# Mapping a nanobody interface on a BRCT domain

## The starting design and how it sits

The target is a BRCT domain-containing protein from Pseudomonadota, and the binder is a nanobody. No laboratory affinity measurements underlie anything reported here: structures and binding outcomes alike are computed. Residues are numbered sequentially along each chain as shown, not by an antibody scheme.

Target sequence: MRNFNGGEFEFGEILKATKLPLDVPPPDVTVPERSFCFTGTFAYGSRSFCQNAVLKQGGLALNKVTQKLDYLVIGVYATDAWAHSSYGRKIEQAMEYRDRGFPIAIISEDHWVRFV

Starting binder sequence: EVQLQESGGGLVQAGGSLRLSCAASGRTISDFDTGWFRQAPGKEREFVAEIEYDDGDTYYADSVKGRFTISRDNAKNTVYLQMNSLKPEDTAVYYCAAKDVTGTGQEYWGQGTQVTVSS

Predicted starting complex, target first:
């Protein structure tokens, strides 16, 4: 639980919409030449609309979390029914890479929208 | 806006196979992440499999990985679940679901199809 202040964090509990493993403090976002993956449901718009927002500013949109991903952006809306689908799997993979020291930032939609 | 209709359920012996189909109408399934969920009596609905709208990346619950395969045919506007090596624990009502990637993430659900695996 690298970015949490407090208790233990169990695999699978992240997706009950109680607490997300966001980077704390949230880093400034730079879009040109940076890669973004979007998971969850966004108030900003569709997944493709979010992807186009970063593409228009010279960023890259990835459908997968890889060791070279710069930002995982998590949508503001809860997705309890789909918690163990791609939504949760992408969050878990990003946490694993961050724990291993890769420079992946996990950020909220509310933070991301400030920079697009 | 999209209607989902499951078919292909039934009674099958353990070790057998079934293929479920989910026919979509009203809109193209290429606008949706699509998946299968199931609910056994007295249990909560659980995720089974998903295929993502764009590249068709697939995800599976650990309990079905290696036995079940999700696929889609965009020309037929249909999503499939191939279920092999069936076990009595797979007995459930299976639901097709779609999450709209072009809107605000509206979720649409089919009526369900019963799968019963006898020992």
């Amino acid at each position: 639980m690298r970015n949490f202040n407090g208790g233990e964090f169990e695999f699978g509990e992240i997706l009950k919409a109680t607490k997300l493993p966001l980077d704390v403090p949230p880093p400034d976002v730079t879009v040109p030449e940076r890669s973004f993956c979007f998971t969850g449901t966004f108030a900003y718009g569709s997944r493709s609309f979010c992807q186009n927002a970063v593409l228009k500013q010279g960023g890259l949109a990835l459908n997968k979390v890889t060791q070279k991903l710069d930002y995982l952006v998590i949508g503001v809306y809860a997705t309890d029914a789909w918690a163990h689908s791609s939504y949760g799997r992408k969050i878990e993979q990003a946490m694993e890479y961050r724990d291993r020291g890769f420079p992946i930032a996990i950020i909220s939609e509310d933070h991301w929208v400030r920079f697009v | 806006e999209v209607q989902l209709q499951e078919s292909g359920g039934g009674l099958v012996q353990a070790g057998g196979s079934l293929r479920l189909s989910c026919a979509a109408s009203g809109r193209t399934i290429s606008d949706f992440d699509t998946g299968w969920f199931r609910q056994a009596p007295g249990k909560e609905r659980e995720f089974v499999a998903e295929i993502e709208y764009d590249d068709g990346d697939t995800y599976y619950a650990d309990s079905v990985k290696g036995r079940f395969t999700i696929s889609r045919d965009n020309a037929k506007n249909t999503v499939y679940l191939q279920m092999n090596s069936l076990k009595p624990e797979d007995t459930a009502v299976y639901y097709c679901a779609a999450k709209d990637v072009t809107g605000t993430g509206q979720e649409y659900w089919g009526q369900g199809t019963q799968v019963t695996v006898s020992s």

In the predicted complex, the binder covers a target surface built from two helical stretches, one holding R47 and S48 and the other S86, R89 and K90, with loops around W82, Y77 and N63 between and beside them. The binder brings mostly acids to this basic surface. In CDR1, D33 forms a salt bridge with target R47. In CDR2, E52 pairs with target R47 and K90, E50 hydrogen-bonds to target S86, and D57 pairs with target K64. Y59 lies against target S86 and R89. CDR3 reaches target W82 through A97, K99 and E107, while framework residues F37, F47 and W109 add contacts near target A81 and H84.

Each step below tests mutations on the parent, meaning the best design so far.

## The W82 loop and the S86 helix

Step 1 combines T34L in CDR1 with Y59F in CDR2. Our model estimates that the pair boosts binding, so both mutations enter the parent. Position 34 only grazes target W82 before and after. F59 still lies against target S86 and R89, which suggests that the aromatic ring matters more here than its hydroxyl. Elsewhere, D33 gains contact with target W82 and T104 with target Y77, while D57 loses its salt bridge to target K64. The two mutations cannot be credited separately.

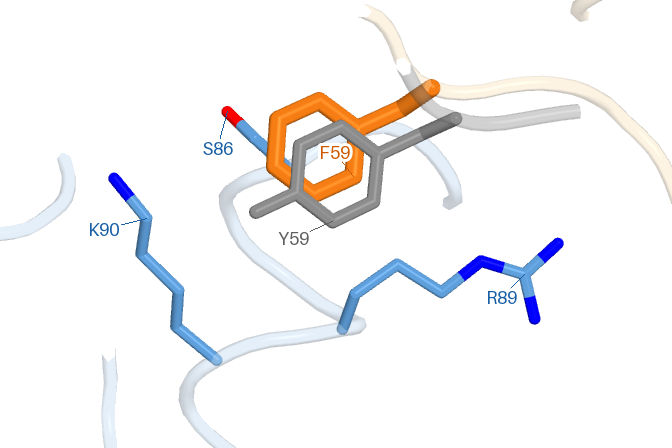
Close-up of Y59F near target S86, R89 and K90, with the old side chain in gray, the new one in orange and the target's residues in blue. The close-ups each come from a single predicted structure, whose polar contacts are dashed; some don't hold up in repeat predictions, and the text doesn't count them.

Step 2 changes CDR3 through K99R and G103A. Taken together, they appear to disfavor binding strongly in the prediction, and the parent is unchanged. K99 rests on target T79 and W82; R99 keeps W82 but brings its positive charge close to target R47. A103 settles against target A43, and its backbone hydrogen-bonds to target Y77. Meanwhile D33 loses target W82, D55 loses its packing on target N63, and T104 loses target Y77. These scattered losses are a plausible reason for the drop.

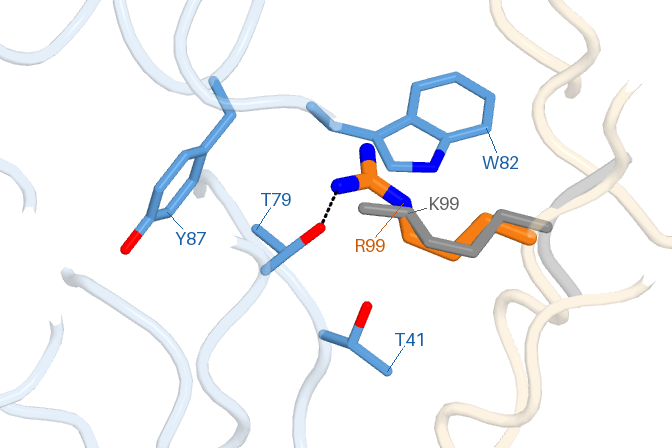
Close-up of K99R with target T41, T79, W82 and Y87.

Step 3 introduces L34F, G35H, D54Q and A97F. With all four, the binder is predicted to hold the target far less firmly, and the parent stands. In the parent, L34, G35 and A97 all lie lightly near target W82, while D54 sits at the edge of target R47, S48 and N63. The variant has no dependable predicted placement, so its new contacts cannot be read. Adding bulk at three neighboring points around one tryptophan probably causes crowding, though D54Q also removes a negative charge near target R47.

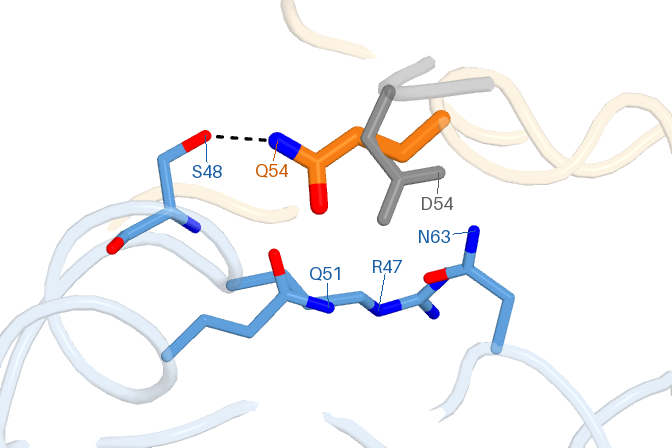
Close-up of D54Q with target R47, S48, Q51 and N63.

Step 4 pairs E50S in CDR2 with G105T in CDR3. In this variant, predicted recognition of the target is much poorer than in the parent, which is retained. E50 lies against target W82 and hydrogen-bonds to both the side chain and the backbone of target S86; G105 only brushes target T41. Serine is shorter and uncharged, so it probably cannot replace what the glutamate does. The model does not settle on a binding pose, and G105T may contribute too.

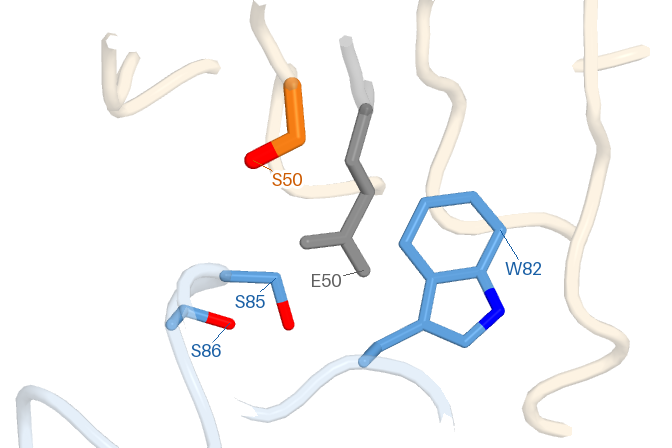
Close-up of E50S with target W82, S85 and S86.

Step 5 tests D33Y in CDR1 with G103W in CDR3. Our model estimates that the two sharply diminish binding, and neither is kept. D33 pairs with target R47 and touches target W82, whereas G103 makes only light contact with target T41, F42 and Y77. Tyrosine cannot supply the negative charge that D33 offers to R47, a likely part of the loss. Tryptophan is also far larger than glycine, and with no trustworthy pose the two effects stay entangled.

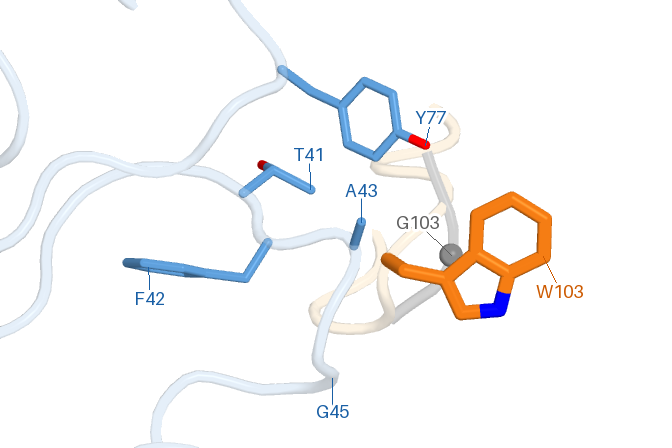
Close-up of G103W, the variant laid onto the earlier design's pose, with target T41, F42, A43, G45 and Y77.

Step 6 brings together L34F, G35E, E50D and T102V. As a set, they appear to disfavor binding by a wide margin in the prediction, leaving the parent as it was. L34 and G35 sit lightly by target W82, T102 grazes target S46, and E50 holds target S86. E50D keeps the charge but shortens the side chain, which may weaken its reach to S86. Again no reliable pose emerges, and the larger side chains at 34 and 35 could be equally responsible.

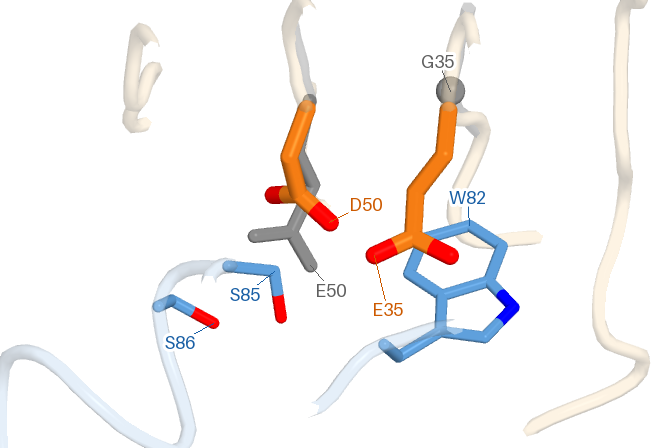
Close-up of E50D and G35E, the variant laid onto the earlier design's pose, with target W82, S85 and S86.

## The R47 helix and the Y77 loop

Step 7 makes Y53D in CDR2 and T104S in CDR3. With both, the binder is predicted to hold the target less firmly, and the parent carries on unaltered. Y53 packs against target R47 and hydrogen-bonds to the side chain and backbone of target S48. D53 forms a salt bridge with R47 instead, but its S48 contacts are gone. S104 retains only a light touch on target Y77, where T104 packed. The new charge pairing apparently does not make up for the contacts lost across the two positions.

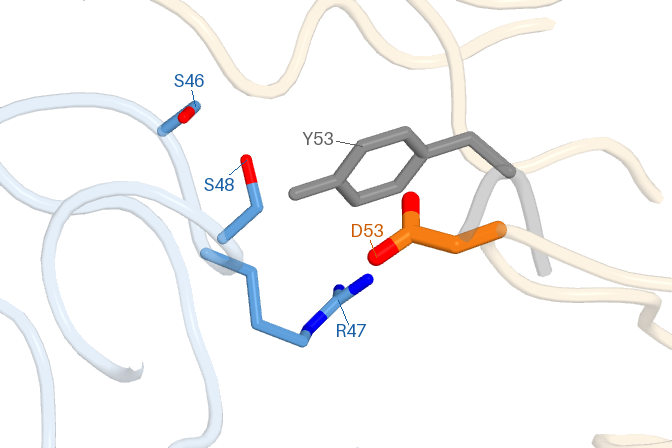
Close-up of Y53D with target S46, R47 and S48.

Step 8 combines F59Y, which restores the starting residue, with K99R, G103A and T104R. In this variant, predicted recognition of the target is improved over the parent, and all four mutations are carried forward. Y59 keeps the contacts of F59 with target S86 and R89. R99 lies on target W82, still near the like charge of target R47, while A103 has no steady contact. R104 packs on target Y77, as T104 did. D57 regains its salt bridge with target K64, and E107 now contacts target T79 and hydrogen-bonds to W82. K99R and G103A fared badly together in step 2, so their effect evidently depends on the surrounding residues; the better-kept contacts nearby may explain the difference.

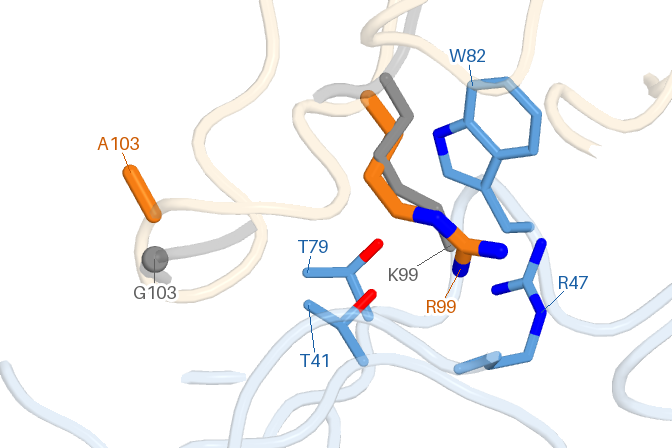
Close-up of K99R and G103A with target T41, R47, T79 and W82.

Step 9 applies Y53V, R99M, V101A and R104A. Our model estimates that this set greatly diminishes binding, and the parent from step 8 remains. V53 barely meets target R47 and loses the hydrogen bonds of Y53 to target S48 and the R47 backbone. M99 packs on target T79 and W82, and A101 gains a backbone-to-backbone hydrogen bond with target R47. A104, however, only skims target Y77. D54 gains a salt bridge with target R47, yet E107 loses target T79. Small, nonpolar replacements for Y53 and R104 probably leave too little contact, although the four changes are not separated.

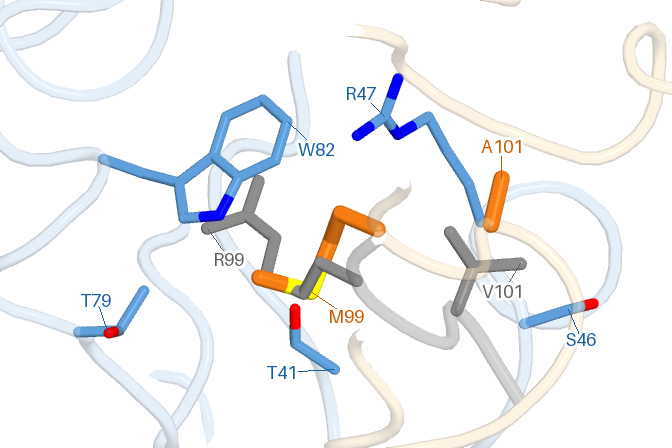
Close-up of R99M and V101A with target T41, S46, R47, T79 and W82.

Step 10 joins two CDR2 mutations, Y53L and Y59R. Taken as a pair, they appear to disfavor binding heavily in the prediction, and the parent does not change. Y53 engages target R47 and S48, partly through hydrogen bonds that leucine's side chain cannot make. Y59 lies on target S86 and R89, where R59 would add positive charge to an already basic patch. That repulsion is a reasonable suspect, but the variant lacks a clear predicted pose and the pair is not split.

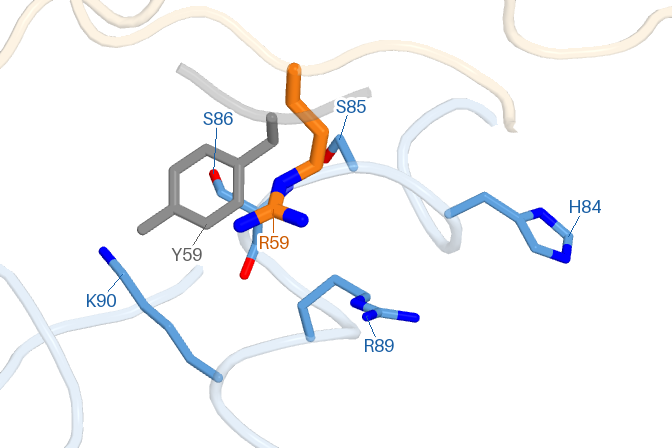
Close-up of Y59R with target H84, S85, S86, R89 and K90.

## The acidic center and its neighbors

Step 11 tests E52Y in CDR2 and A97S in CDR3. With them, the binder is predicted to hold the target much less firmly, so neither is adopted. E52 forms salt bridges with target R47 and K90 and hydrogen-bonds to target S86. Y52 keeps the S86 hydrogen bond and packs on R47, but cannot offer a negative charge to either base, which probably costs binding. S97 gains a hydrogen bond to target W82, and D54 a salt bridge with target R47. Against that, F37 loses target A81 and E50 loses target S85.

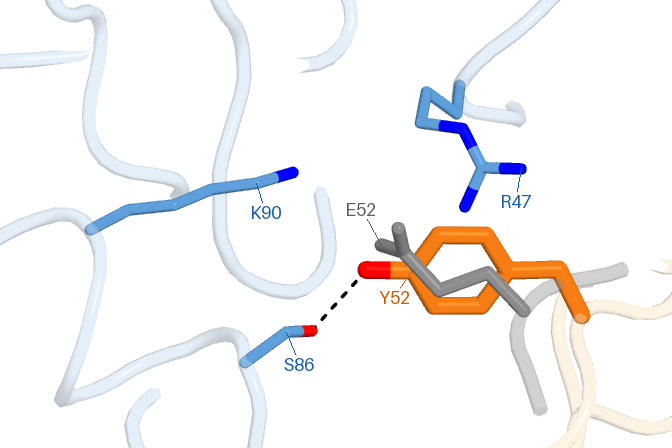
Close-up of E52Y with target R47, S86 and K90.

Step 12 changes D31T in CDR1 and R104S in CDR3. In this variant, predicted recognition of the target is far poorer than in the parent, which stays in place. Position 31 has no steady target contact before or after. R104 packs on target Y77, while S104 reaches nothing consistently, plausibly because serine is so much shorter. E107 also loses its hydrogen bond to target W82, and K65 comes near the like charge of target R89. The contacts point toward position 104 without proving it.

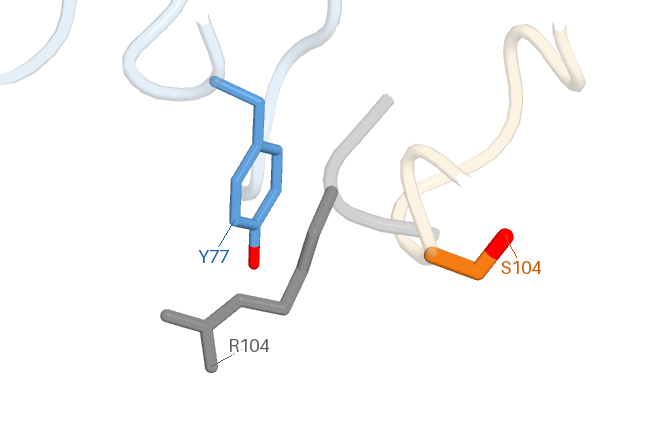
Close-up of R104S with target Y77.

Step 13 brings in L34R, D54I, A98S and D100E. Our model estimates that these mutations strongly diminish binding, and the parent is kept. R34 and S98 still only graze target W82, and E100 still only grazes target T41. I54 stays near target R47 and N63 but loses S48. More noticeably, Y53 loses its packing on R47 and its hydrogen bonds to the backbone of R47 and S48. Replacing an acid beside R47 with a nonpolar side chain may contribute, though the arginine at 34 is also a candidate.

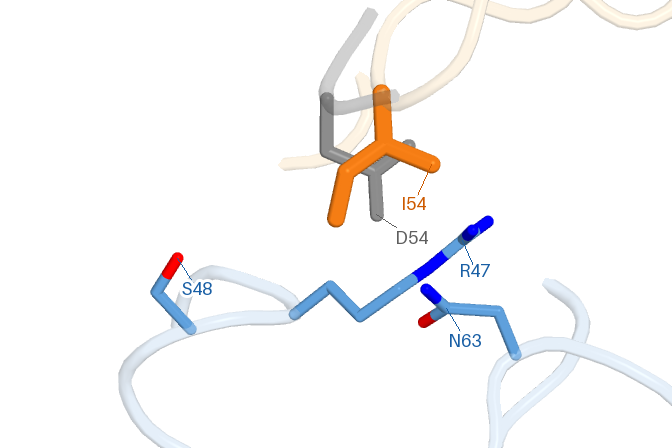
Close-up of D54I with target R47, S48 and N63.

Step 14 pairs L34I with Y59H. Taken together, they appear to disfavor binding by a large margin in the prediction, and the parent holds. I34 sits as lightly by target W82 as L34 did. H59 still packs on target S86 but no longer on R89. E52 loses its packing on S86, Y53 loses its hydrogen bond to the S48 side chain, and K65 moves near target R89, while D54 gains a salt bridge with target R47. These modest shifts do not fully explain so large a drop.

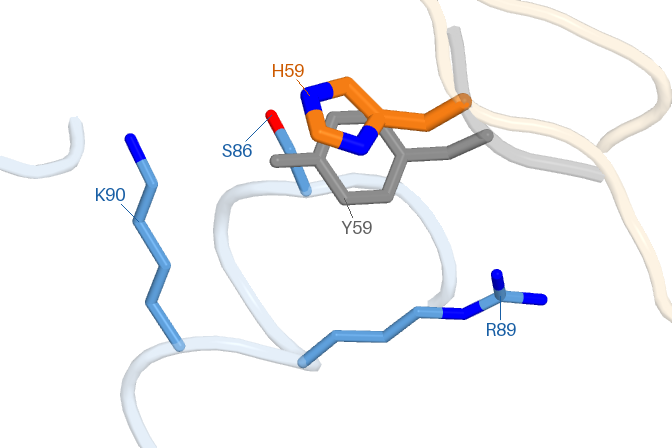
Close-up of Y59H with target S86, R89 and K90.

Step 15 replaces four acids at once: D33I, E50H, D54Q and E107W. With this set, the binder is predicted to hold the target far less firmly, and all four acids remain in the parent. D33 pairs with target R47, E50 hydrogen-bonds to target S86, D54 lies near R47, and E107 hydrogen-bonds to target T79 and W82. Removing so much negative charge from a binder facing a basic surface is the likely problem. No firm pose is predicted, and the individual shares are unknown.

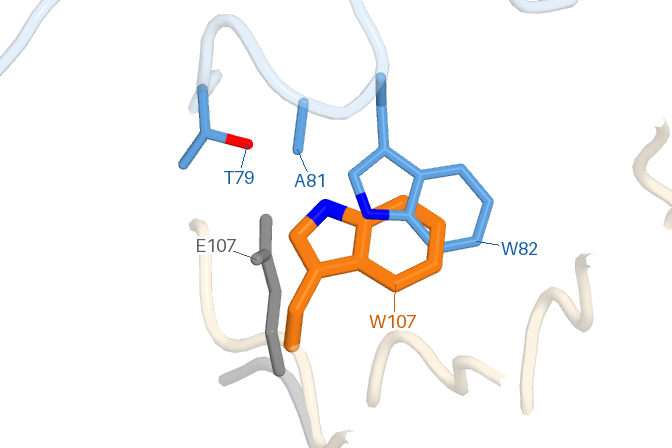
Close-up of E107W, the variant laid onto the earlier design's pose, with target T79, A81 and W82.

Step 16 combines G35Y in CDR1 with Y59E in CDR2. In this variant, predicted recognition of the target is much poorer than in the parent, which continues unchanged. E59 would bring an acid toward target R89, a match in charge, but it gives up the aromatic ring that rests on target S86 and R89. G35 lies close to target W82, where a tyrosine probably needs more room than is available. With the placement unresolved, neither mutation can be singled out.

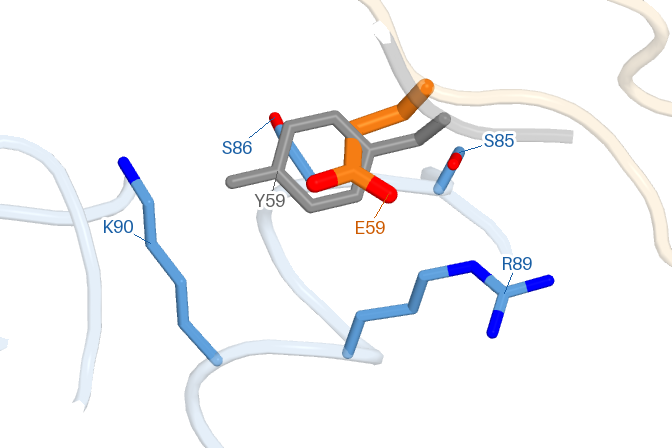
Close-up of Y59E with target S85, S86, R89 and K90.

## The N63 edge and the base of the loops

Step 17 makes D55T and D57Y, both in CDR2. Our model estimates that the pair boosts binding, and both mutations join the parent. D55 hydrogen-bonds to target N63; T55 packs on it instead. D57 forms a salt bridge with target K64, whereas Y57 packs on both N63 and K64. The broader contact of an aromatic side chain may outweigh the lost charge pairing. D54 also gains a salt bridge with target R47, so the benefit cannot be pinned to one residue.

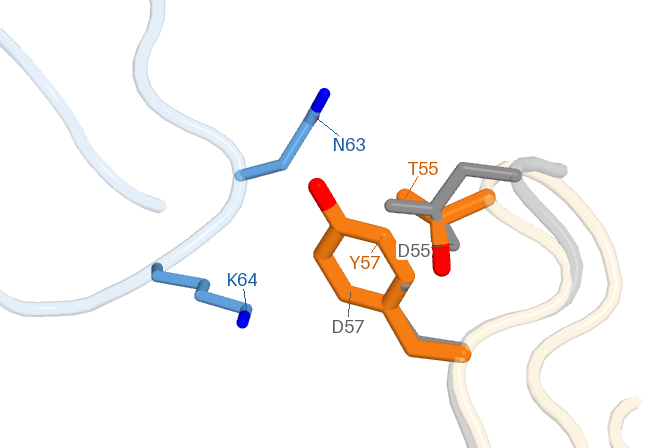
Close-up of D57Y and D55T with target N63 and K64.

Step 18 tests G35K in CDR1 and G105L in CDR3. Taken together, they appear to disfavor binding severely in the prediction, and neither is retained. The binder sits differently on the target: K35 brushes target S48, and L105 packs on target L55, away from the original site. Replacing two glycines with much larger side chains probably disrupts the parent's fit, but which one matters more is unclear.

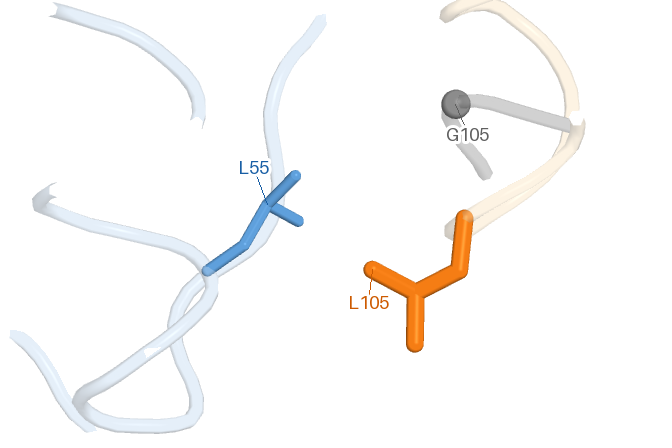
Close-up of G105L, the old binder laid onto the new pose, with target L55.

## What this target wants from a binder

The best design is the parent from step 17. It differs from the start by T34L, D55T, D57Y, K99R, G103A and T104R, and it is predicted to bind far better than the start, with moderate confidence in its interface.

Final binder sequence: EVQLQESGGGLVQAGGSLRLSCAASGRTISDFDLGWFRQAPGKEREFVAEIEYDTGYTYYADSVKGRFTISRDNAKNTVYLQMNSLKPEDTAVYYCAARDVTARGQEYWGQGTQVTVSS

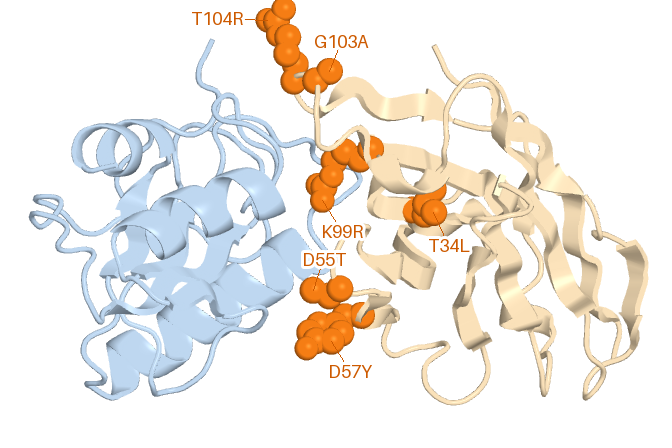
The whole final complex, with the target in pale blue, the binder in pale orange and the side chains that differ from the start as orange spheres.

The predictions favor an acidic center facing a basic target. D33, E52 and D54 answer target R47, E52 also answers K90, and E50 holds S86. Every variant that replaces one of these acids fares far worse, including the shorter acid at 50, but always alongside other mutations. E107, which meets target T79 and W82, belongs with them on thinner evidence.

Around this center, the predictions favor tyrosine at 53, where it combines packing on target R47 with hydrogen bonds; aspartate, valine and leucine all accompany losses. Position 59 suits an aromatic phenylalanine or tyrosine against target S86, whereas arginine, histidine and glutamate appear only in poorer variants. At the N63 edge, threonine at 55 and tyrosine at 57 do well as a pair, so acids are not needed everywhere.

In CDR3, a long side chain at 104 that packs on target Y77 looks useful, while serine and alanine there coincide with weaker predicted binding. Arginine at 99 is acceptable only in the right company. Near target W82, the advice is to keep glycine at 35 and stay small at 97: histidine, glutamate, tyrosine and lysine at 35 all appear in failed combinations, as do phenylalanine and serine at 97. Since every step joins at least two mutations, these are preferences to test one at a time, not settled rules.